The surface this binder covers is a stretch of helices and neighbouring loops, where hydrophobic side chains lie among small polar and charged ones. It belongs to an anti-sigma factor antagonist from Micromonosporaceae, possibly one domain of the full protein.

Target: MELLLSSEQGHDCTIVAVTGDLDLSTSHQLRRRLQTAIEEGARQVVVDLGGVGFMDSSALGMLVVTFKQLRNLGGRLCLAAPRGITRTVIEITAVDKAIDVYDTVAEAEASAAGR

Starting binder, a three-helix minibinder of 67 residues: QKTFIEKAIEVIDDEEEIQIALFIIIAKYLKKYLKDDDDDDKEEDKKYKKKYRKKFEETQKLLKQQQ

Predicted starting complex, target first:
Amino acid sequence: MELLLSSEQGHDCTIVAVTGDLDLSTSHQLRRRLQTAIEEGARQVVVDLGGVGFMDSSALGMLVVTFKQLRNLGGRLCLAAPRGITRTVIEITAVDKAIDVYDTVAEAEASAAGR
Amino acid sequence: QKTFIEKAIEVIDDEEEIQIALFIIIAKYLKKYLKDDDDDDKEEDKKYKKKYRKKFEETQKLLKQQQ
């Protein structure tokens, strides 16, 4: 199954929306989209997980590495709208204590806009 | 106080090592739900268990090959 990916400019951030399953076979597609955004100058990045039905450790690990990359560049990666088992995976790994997680994309955008 | 994953993120730069650490945490959590045939499970939960079991087996093979 392929991911559906889109990028759009939000209020002071870049929003990368993901639909589909994030696993070993698909995570490289999101990685490439995120790396392209970073190469183009994105520093406040929101990954919208509202359309994600499955997430495993390979995808989550990729997001952690991208988070560190953005942090080292003075930026920030955050996650928005994780649902169901995807939210559970983020919570049981405690990744939500390292990477900011918002219930909605709008809340994630507001955090980038300086509050 | 920093959690285990917060500390791991700070000291581990290698993506594969981070993925393995996260995998182990997820697998331990899911072991409570994967050890039995659970007729109570929703169809979504059954799909997740099956898909994650395949991933768990693949990762175990990779870990053995690196030893």

However plausible they look, the structures and binding effects here are computed, not measured. Each design adds mutations to the working design, the best binder so far.

## Design 1

Q: Binder E15, in helix 2, forms a salt bridge with target R31 and packs against M62 and V65. Does E15D bring a gain, a loss or no change?

A: A predicted loss, with no reliable pose. Aspartate keeps the charge but is one carbon shorter, so it may struggle to reach target R31.

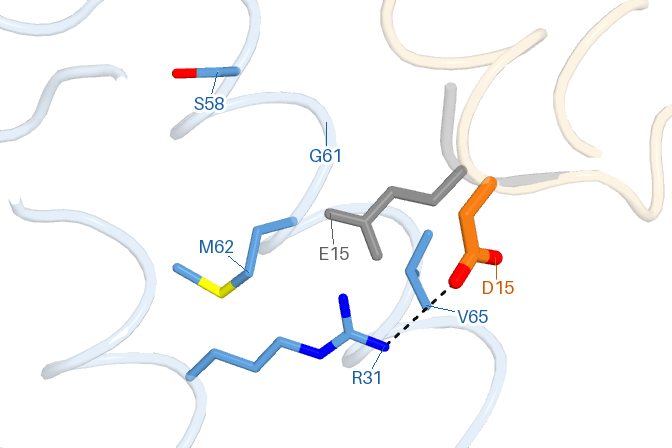
E15D near target R31, M62 and V65, with the old side chain gray, the new one orange and target residues blue. Dashes in these pictures mark polar contacts in a single prediction; some don't hold up in repeat predictions, and the text doesn't count them.

## Design 2

Q: Can I order E15V, I26S, Y52H and K55H without risking predicted binding? Besides E15's contacts, binder I26 packs on target S57, V89 and T93, Y52 meets F54 and D56, and K55 grazes D56.

A: No, binding is predicted to drop, and the binder's placement becomes uncertain. Losing a charge and hydrophobic bulk could both hurt, but no single mutation can be blamed.

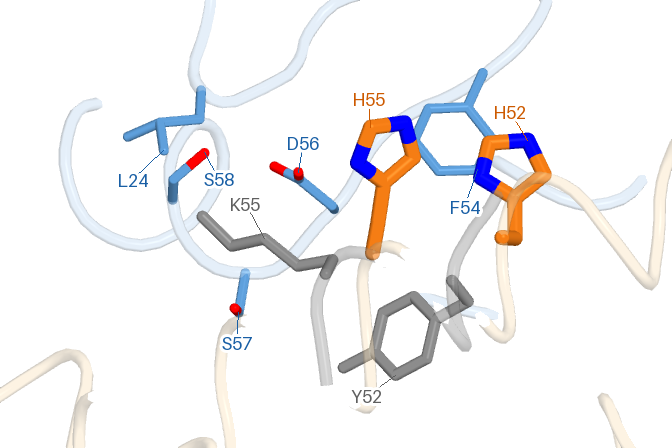
Y52H and K55H, laid onto the earlier pose, near target F54 and D56.

## Design 3

Q: Are E15R, I18R and K51L likely to reinforce the interaction? Binder E15 pairs with target R31, I18 rests on V64, and K51 pairs with D21 while touching F54.

A: No, it is predicted to be badly undermined, and no dependable pose emerges. Possibly the arginines are repelled by target R31 and K68, while leucine cannot pair with D21.

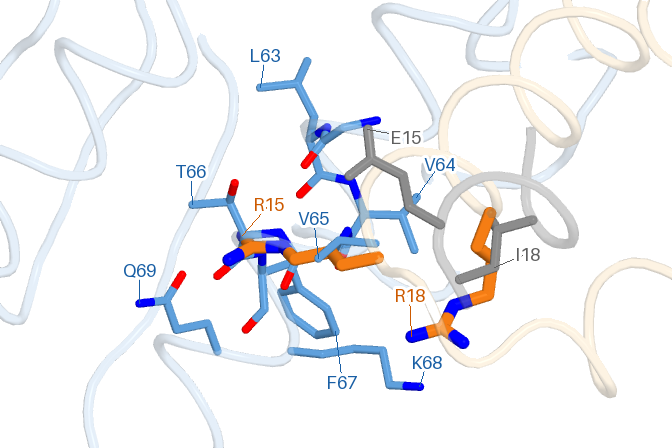
E15R and I18R, laid onto the earlier pose, near target M62, V64, V65 and K68.

## Design 4

Q: Are Q1S and I26M likely to strengthen binding? Binder Q1 has no lasting contact, while I26 sits against target S57, V89 and T93.

A: No, the prediction is about neutral, so neither is kept. M26 retains those contacts and reaches target D56, while binder L22 loses S57. These changes may offset each other.

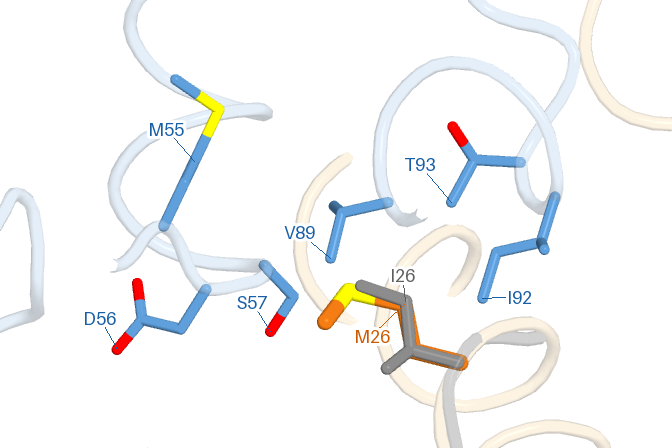
I26M among target D56, S57, V89 and T93.

## Design 5

Q: Would you expect Q19T, Y48T, K55S and L62Y to destabilise the complex? Binder Q19 touches target G61 and S58, hydrogen-bonding to the latter's backbone. In helix 3, Y48 packs on target I85, K55 brushes D56, and L62 has no steady partner.

A: No, the complex is predicted to be stabilised, and all four enter the working design. T19 trades its hydrogen bond for packing on target S57 and S58, and T48 keeps I85. S55 hydrogen-bonds to target D56 and touches F54, while Y62 reaches L24. Better anchoring of helix 3 is a plausible cause.

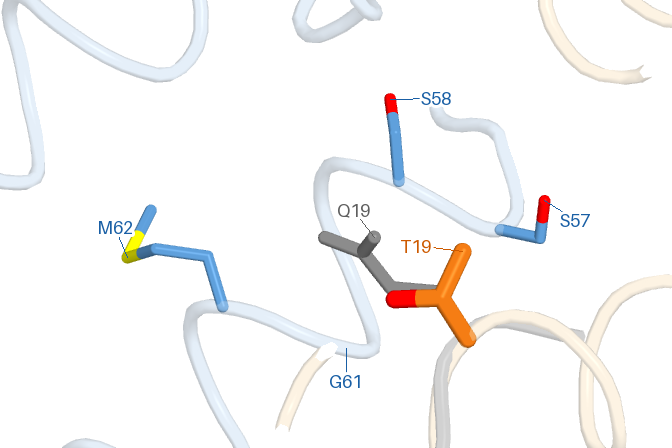
Q19T beside target S57, S58 and G61.

## Design 6

Q: How do F23L and I25V compare with the working design? In binder helix 2, F23 skims target S57 and I25 packs on T93.

A: They are predicted to outperform it, and both are kept. Their own contacts hardly change, but binder I5 shifts from target A94 to T93, and I9 gains V95. Smaller side chains may let the helices settle differently.

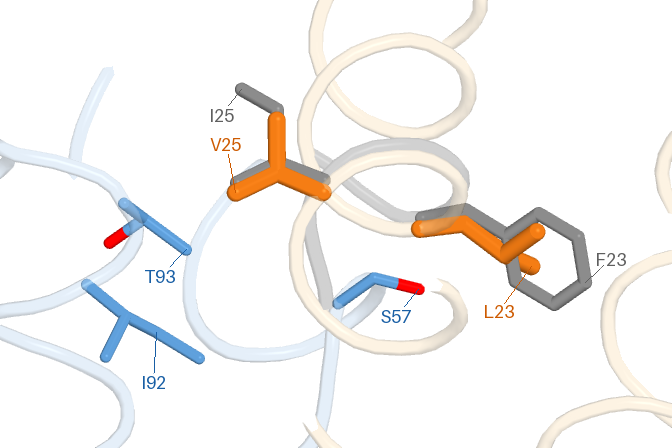
I25V and F23L near target S57, I92 and T93.

## Design 7

Q: Gain, loss or no change from I5L, L22I and K42S? Binder I5 touches target T93, L22 touches S57, L60 and T93, and K42 makes no regular contact.

A: Essentially no predicted change, and the working design stands. L5 keeps target T93, I22 keeps S57 and L60 but loses T93, and S42 finds no partner. The swaps at the interface preserve size and hydrophobicity, which may explain the tie.

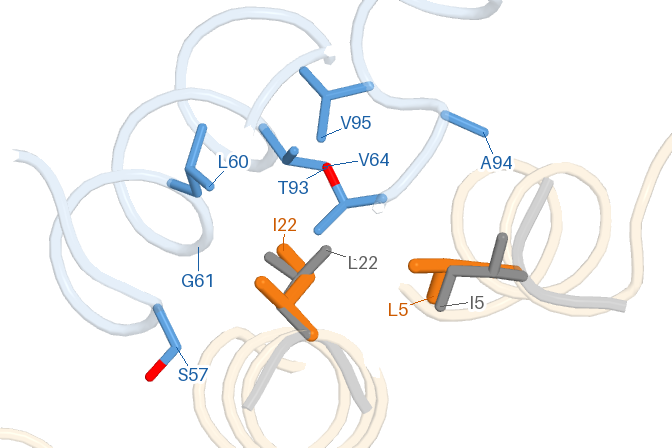
L22I and I5L near target S57, L60 and T93.

## Design 8

Q: Can I order E15V and L30K without worrying about predicted binding? Binder E15 pairs with target R31 and lies against G61, M62 and V65, while L30 only grazes I85.

A: No, predicted binding falls sharply, leaving no trustworthy pose. Valine cannot form the salt bridge, and lysine may put a charge against a hydrophobic patch.

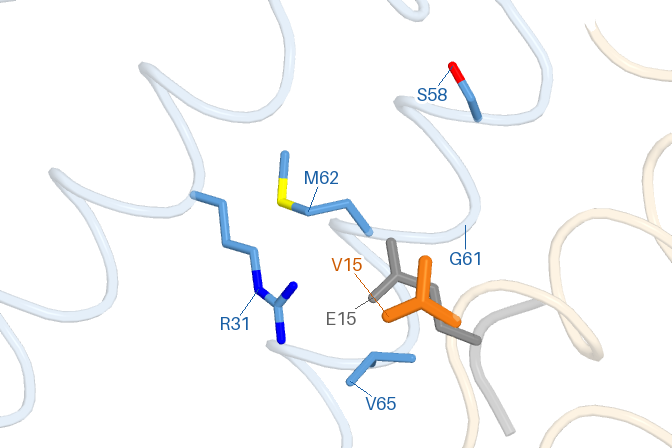
E15V near target R31, M62 and V65.

## Design 9

Q: Are I26M, K51R and T59V likely to reinforce the interaction? Binder I26 packs on target S57, V89 and T93, K51 pairs with D21 and touches F54, and T59 brushes L24, D56 and S57.

A: Yes, the model has it reinforced, and all three carry forward. M26 adds target D56, V59 remains peripheral, and R51 keeps its predecessor's contacts while also pairing with D23. Arginine's broad charged tip suits neighbouring aspartates. It is a plausible contributor, since I26M looked neutral earlier, but it is not tested alone.

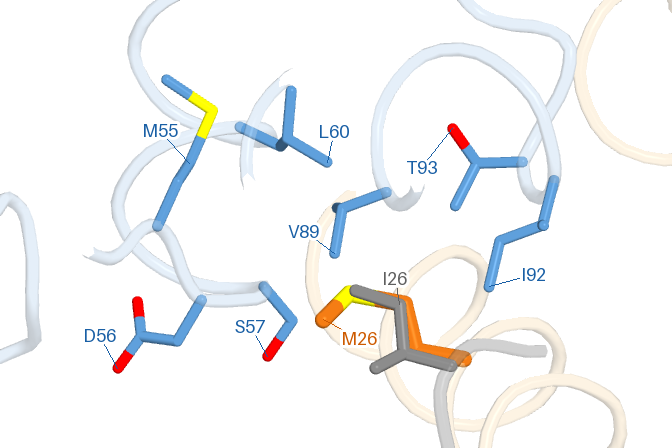
I26M beside target D56, S57, V89 and T93.

## Design 10

Q: Is I18F likely to strengthen binding? Binder I18, in helix 2, rests on target V64.

A: No, it is predicted to weaken it. F18 touches target V65 and K68 as well as V64, but binder T3 loses A94 and E15 loses G61, even as other contacts form. The ring may be too bulky, so a wider footprint need not mean a better fit.

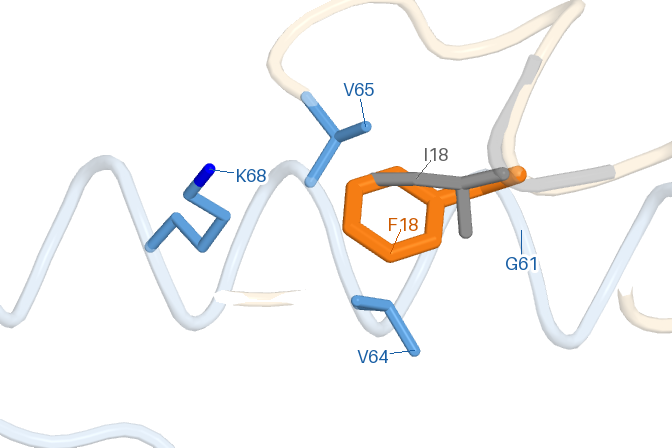
I18F against target V64, V65 and K68.

## Design 11

Q: Would you expect L23I and E58D to destabilise the complex? Binder L23 lightly touches target S57, and binder E58 lightly touches L24.

A: No, predicted stability stays about the same, and neither is adopted. I23 packs more fully on target S57, D58 still just brushes L24, and binder V59 gains target S58. These edge positions seem to tolerate conservative swaps.

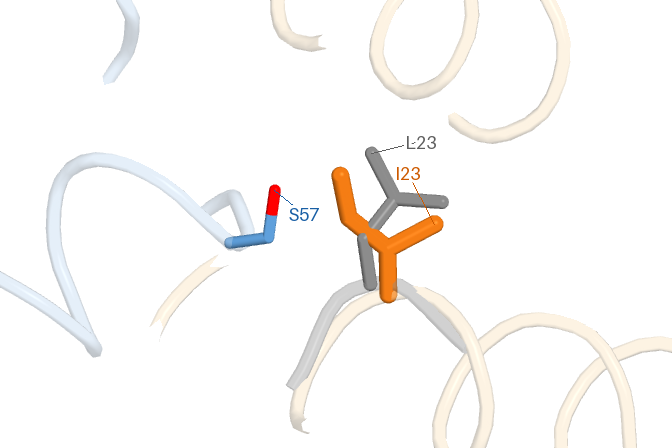
L23I beside target S57.

## Design 12

Q: How do E10M, D13S, L22R and R51E compare with the working design? Binder E10 grazes target K68 and D13 pairs with it. L22 packs on target L60 and T93, while R51 pairs with D21 and D23 and touches F54.

A: They are predicted to underperform it by far, with no convincing pose. Likely liabilities include a lost partner for target K68, an arginine in a hydrophobic site, and a glutamate facing aspartates.

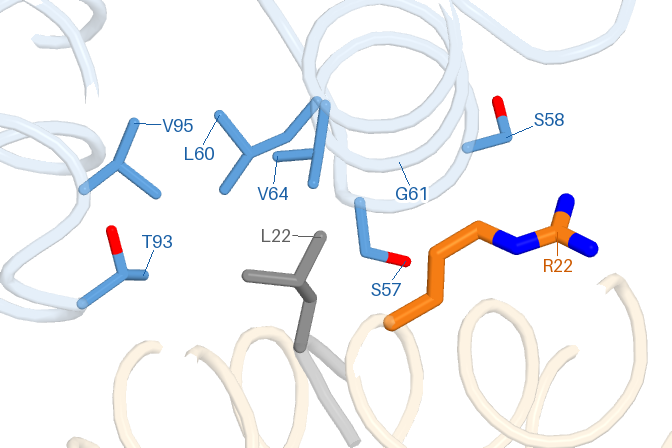
L22R near target S57, L60 and T93.

## Design 13

Q: Gain, loss or no change from L30P and E58N? Binder L30 now packs on target V89 and I92, and E58 skims L24.

A: A large predicted loss. N58 still skims target L24, but P30 makes no steady contact, binder Y29 loses I92, and T48 loses I85. Proline is the likelier cause, since it removes hydrophobic bulk and tends to disrupt helices.

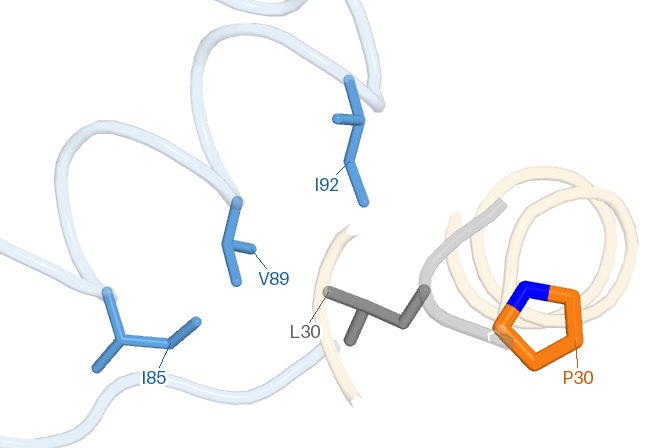
L30P near target I85, V89 and I92.

## Design 14

Q: Can I order L22I and D37R without sacrificing predicted binding? Binder L22 lies on target L60 and T93, while D37, in a loop, has no steady partner.

A: Yes, binding is predicted to improve, and both are kept. I22 holds target L60 and swaps T93 for S57, which binder L23 now packs on too. R37 makes no lasting contact. L22I was part of an earlier tie, so the contacts alone do not explain this gain.

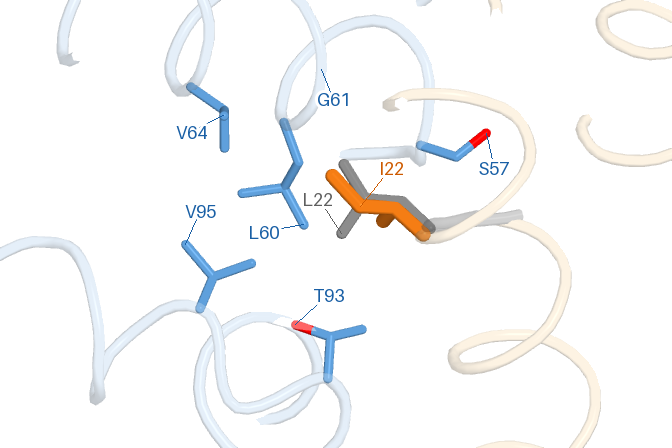
L22I near target S57, L60 and T93.

## Design 15

Q: Are V11F, L23F and M26L likely to reinforce the interaction? Binder V11 grazes target K68, L23 packs on S57, and M26 spans D56, S57, V89 and T93.

A: No, it is predicted to be undermined. F11 has no steady contact, F23 only brushes target S57, and L26 loses S57 while keeping the rest. Looser packing around that serine may be responsible.

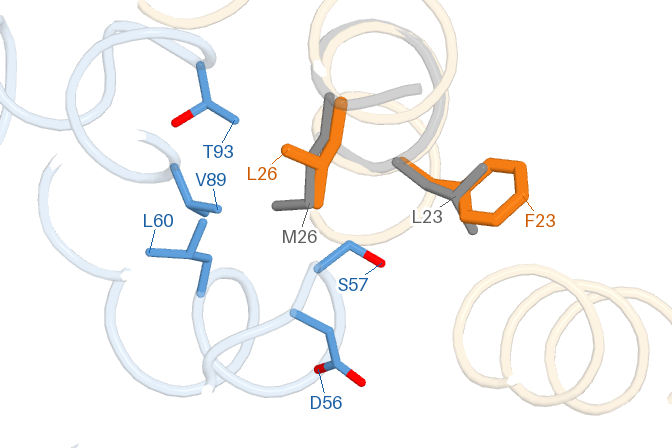
M26L and L23F near target D56, S57, V89 and T93.

## Design 16

Q: Are E6D and L23F likely to strengthen binding? Binder E6, in helix 1, lies against target K97, and L23 against S57.

A: No, they are predicted to weaken it. D6 keeps target K97, but F23 again has only slight contact with S57. Among other shifts, binder L30 loses target I92 and Y52 loses D56. Phenylalanine may fit poorly at position 23, which agrees with designs 6 and 15, though it is never changed alone.

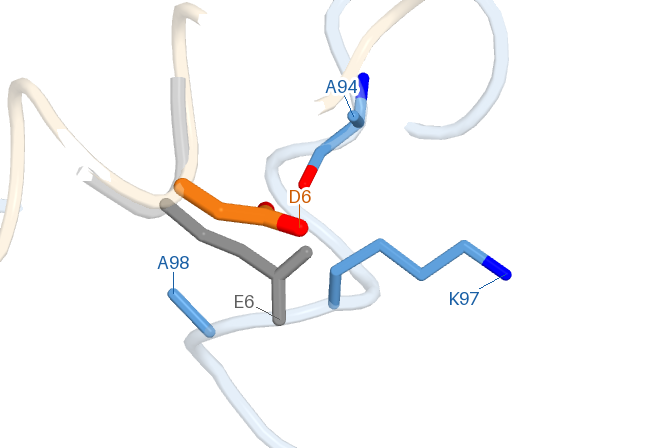
E6D near target A94, K97 and A98.

## Design 17

Q: Would you expect Y29G to destabilise the complex? Binder Y29, in helix 2, packs on target I92.

A: No, the complex is predicted to be stabilised, and the mutation is kept. G29 hardly touches target I92, and glycine usually weakens helices, so the local contacts offer no explanation. Removing the ring may give neighbours room to settle.

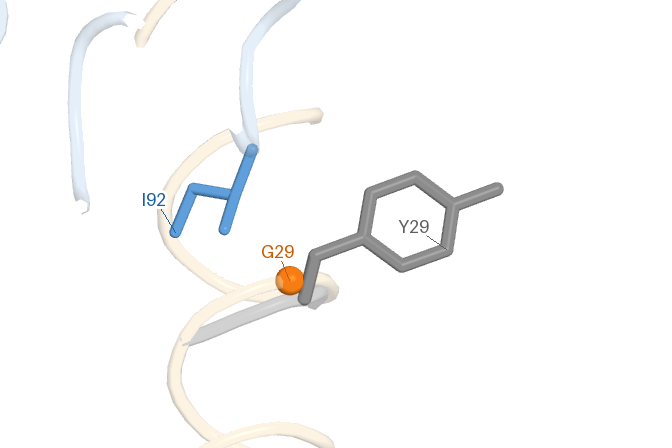
Y29G beside target I92.

Design 17 is the best overall. It is predicted to bind far better than the starting binder, with a confidently modelled interface.

Final binder: QKTFIEKAIEVIDDEEEITIAILIVMAKGLKKYLKDRDDDDKEEDKKTKKRYRKSFEEVQKYLKQQQ

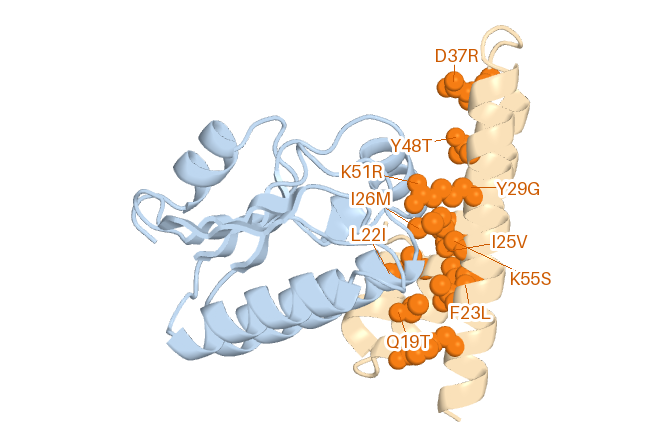
The final complex, with the target pale blue, the binder pale orange, and side chains that differ from the start as orange spheres.

The predictions favor a hydrophobic helix 2 face flanked by matching charges. On that face, binder I18 meets target V64, I22 meets S57 and L60, V25 meets T93, and M26 and L30 cover V89, with L30 also on I92. Medium-sized nonpolar side chains suit these sites, with leucine or isoleucine at binder position 23 and glycine at 29.

Around it, the predictions favor binder E15 opposite target R31, D13 opposite K68, and R51 opposite D21 and D23. Every design that replaces E15 fares worse, even with aspartate alone. In helix 3, the favored arrangement has Y52 against target F54 and its neighbours, S55 hydrogen-bonding to D56, and Y62 on L24, though their individual contributions remain uncertain.

The predictions argue against phenylalanine at binder position 18. From designs with several mutations, they also caution against phenylalanine at 23, proline at 30, positive charges at 18, 22 or 30, and reversed charges at 15 or 51.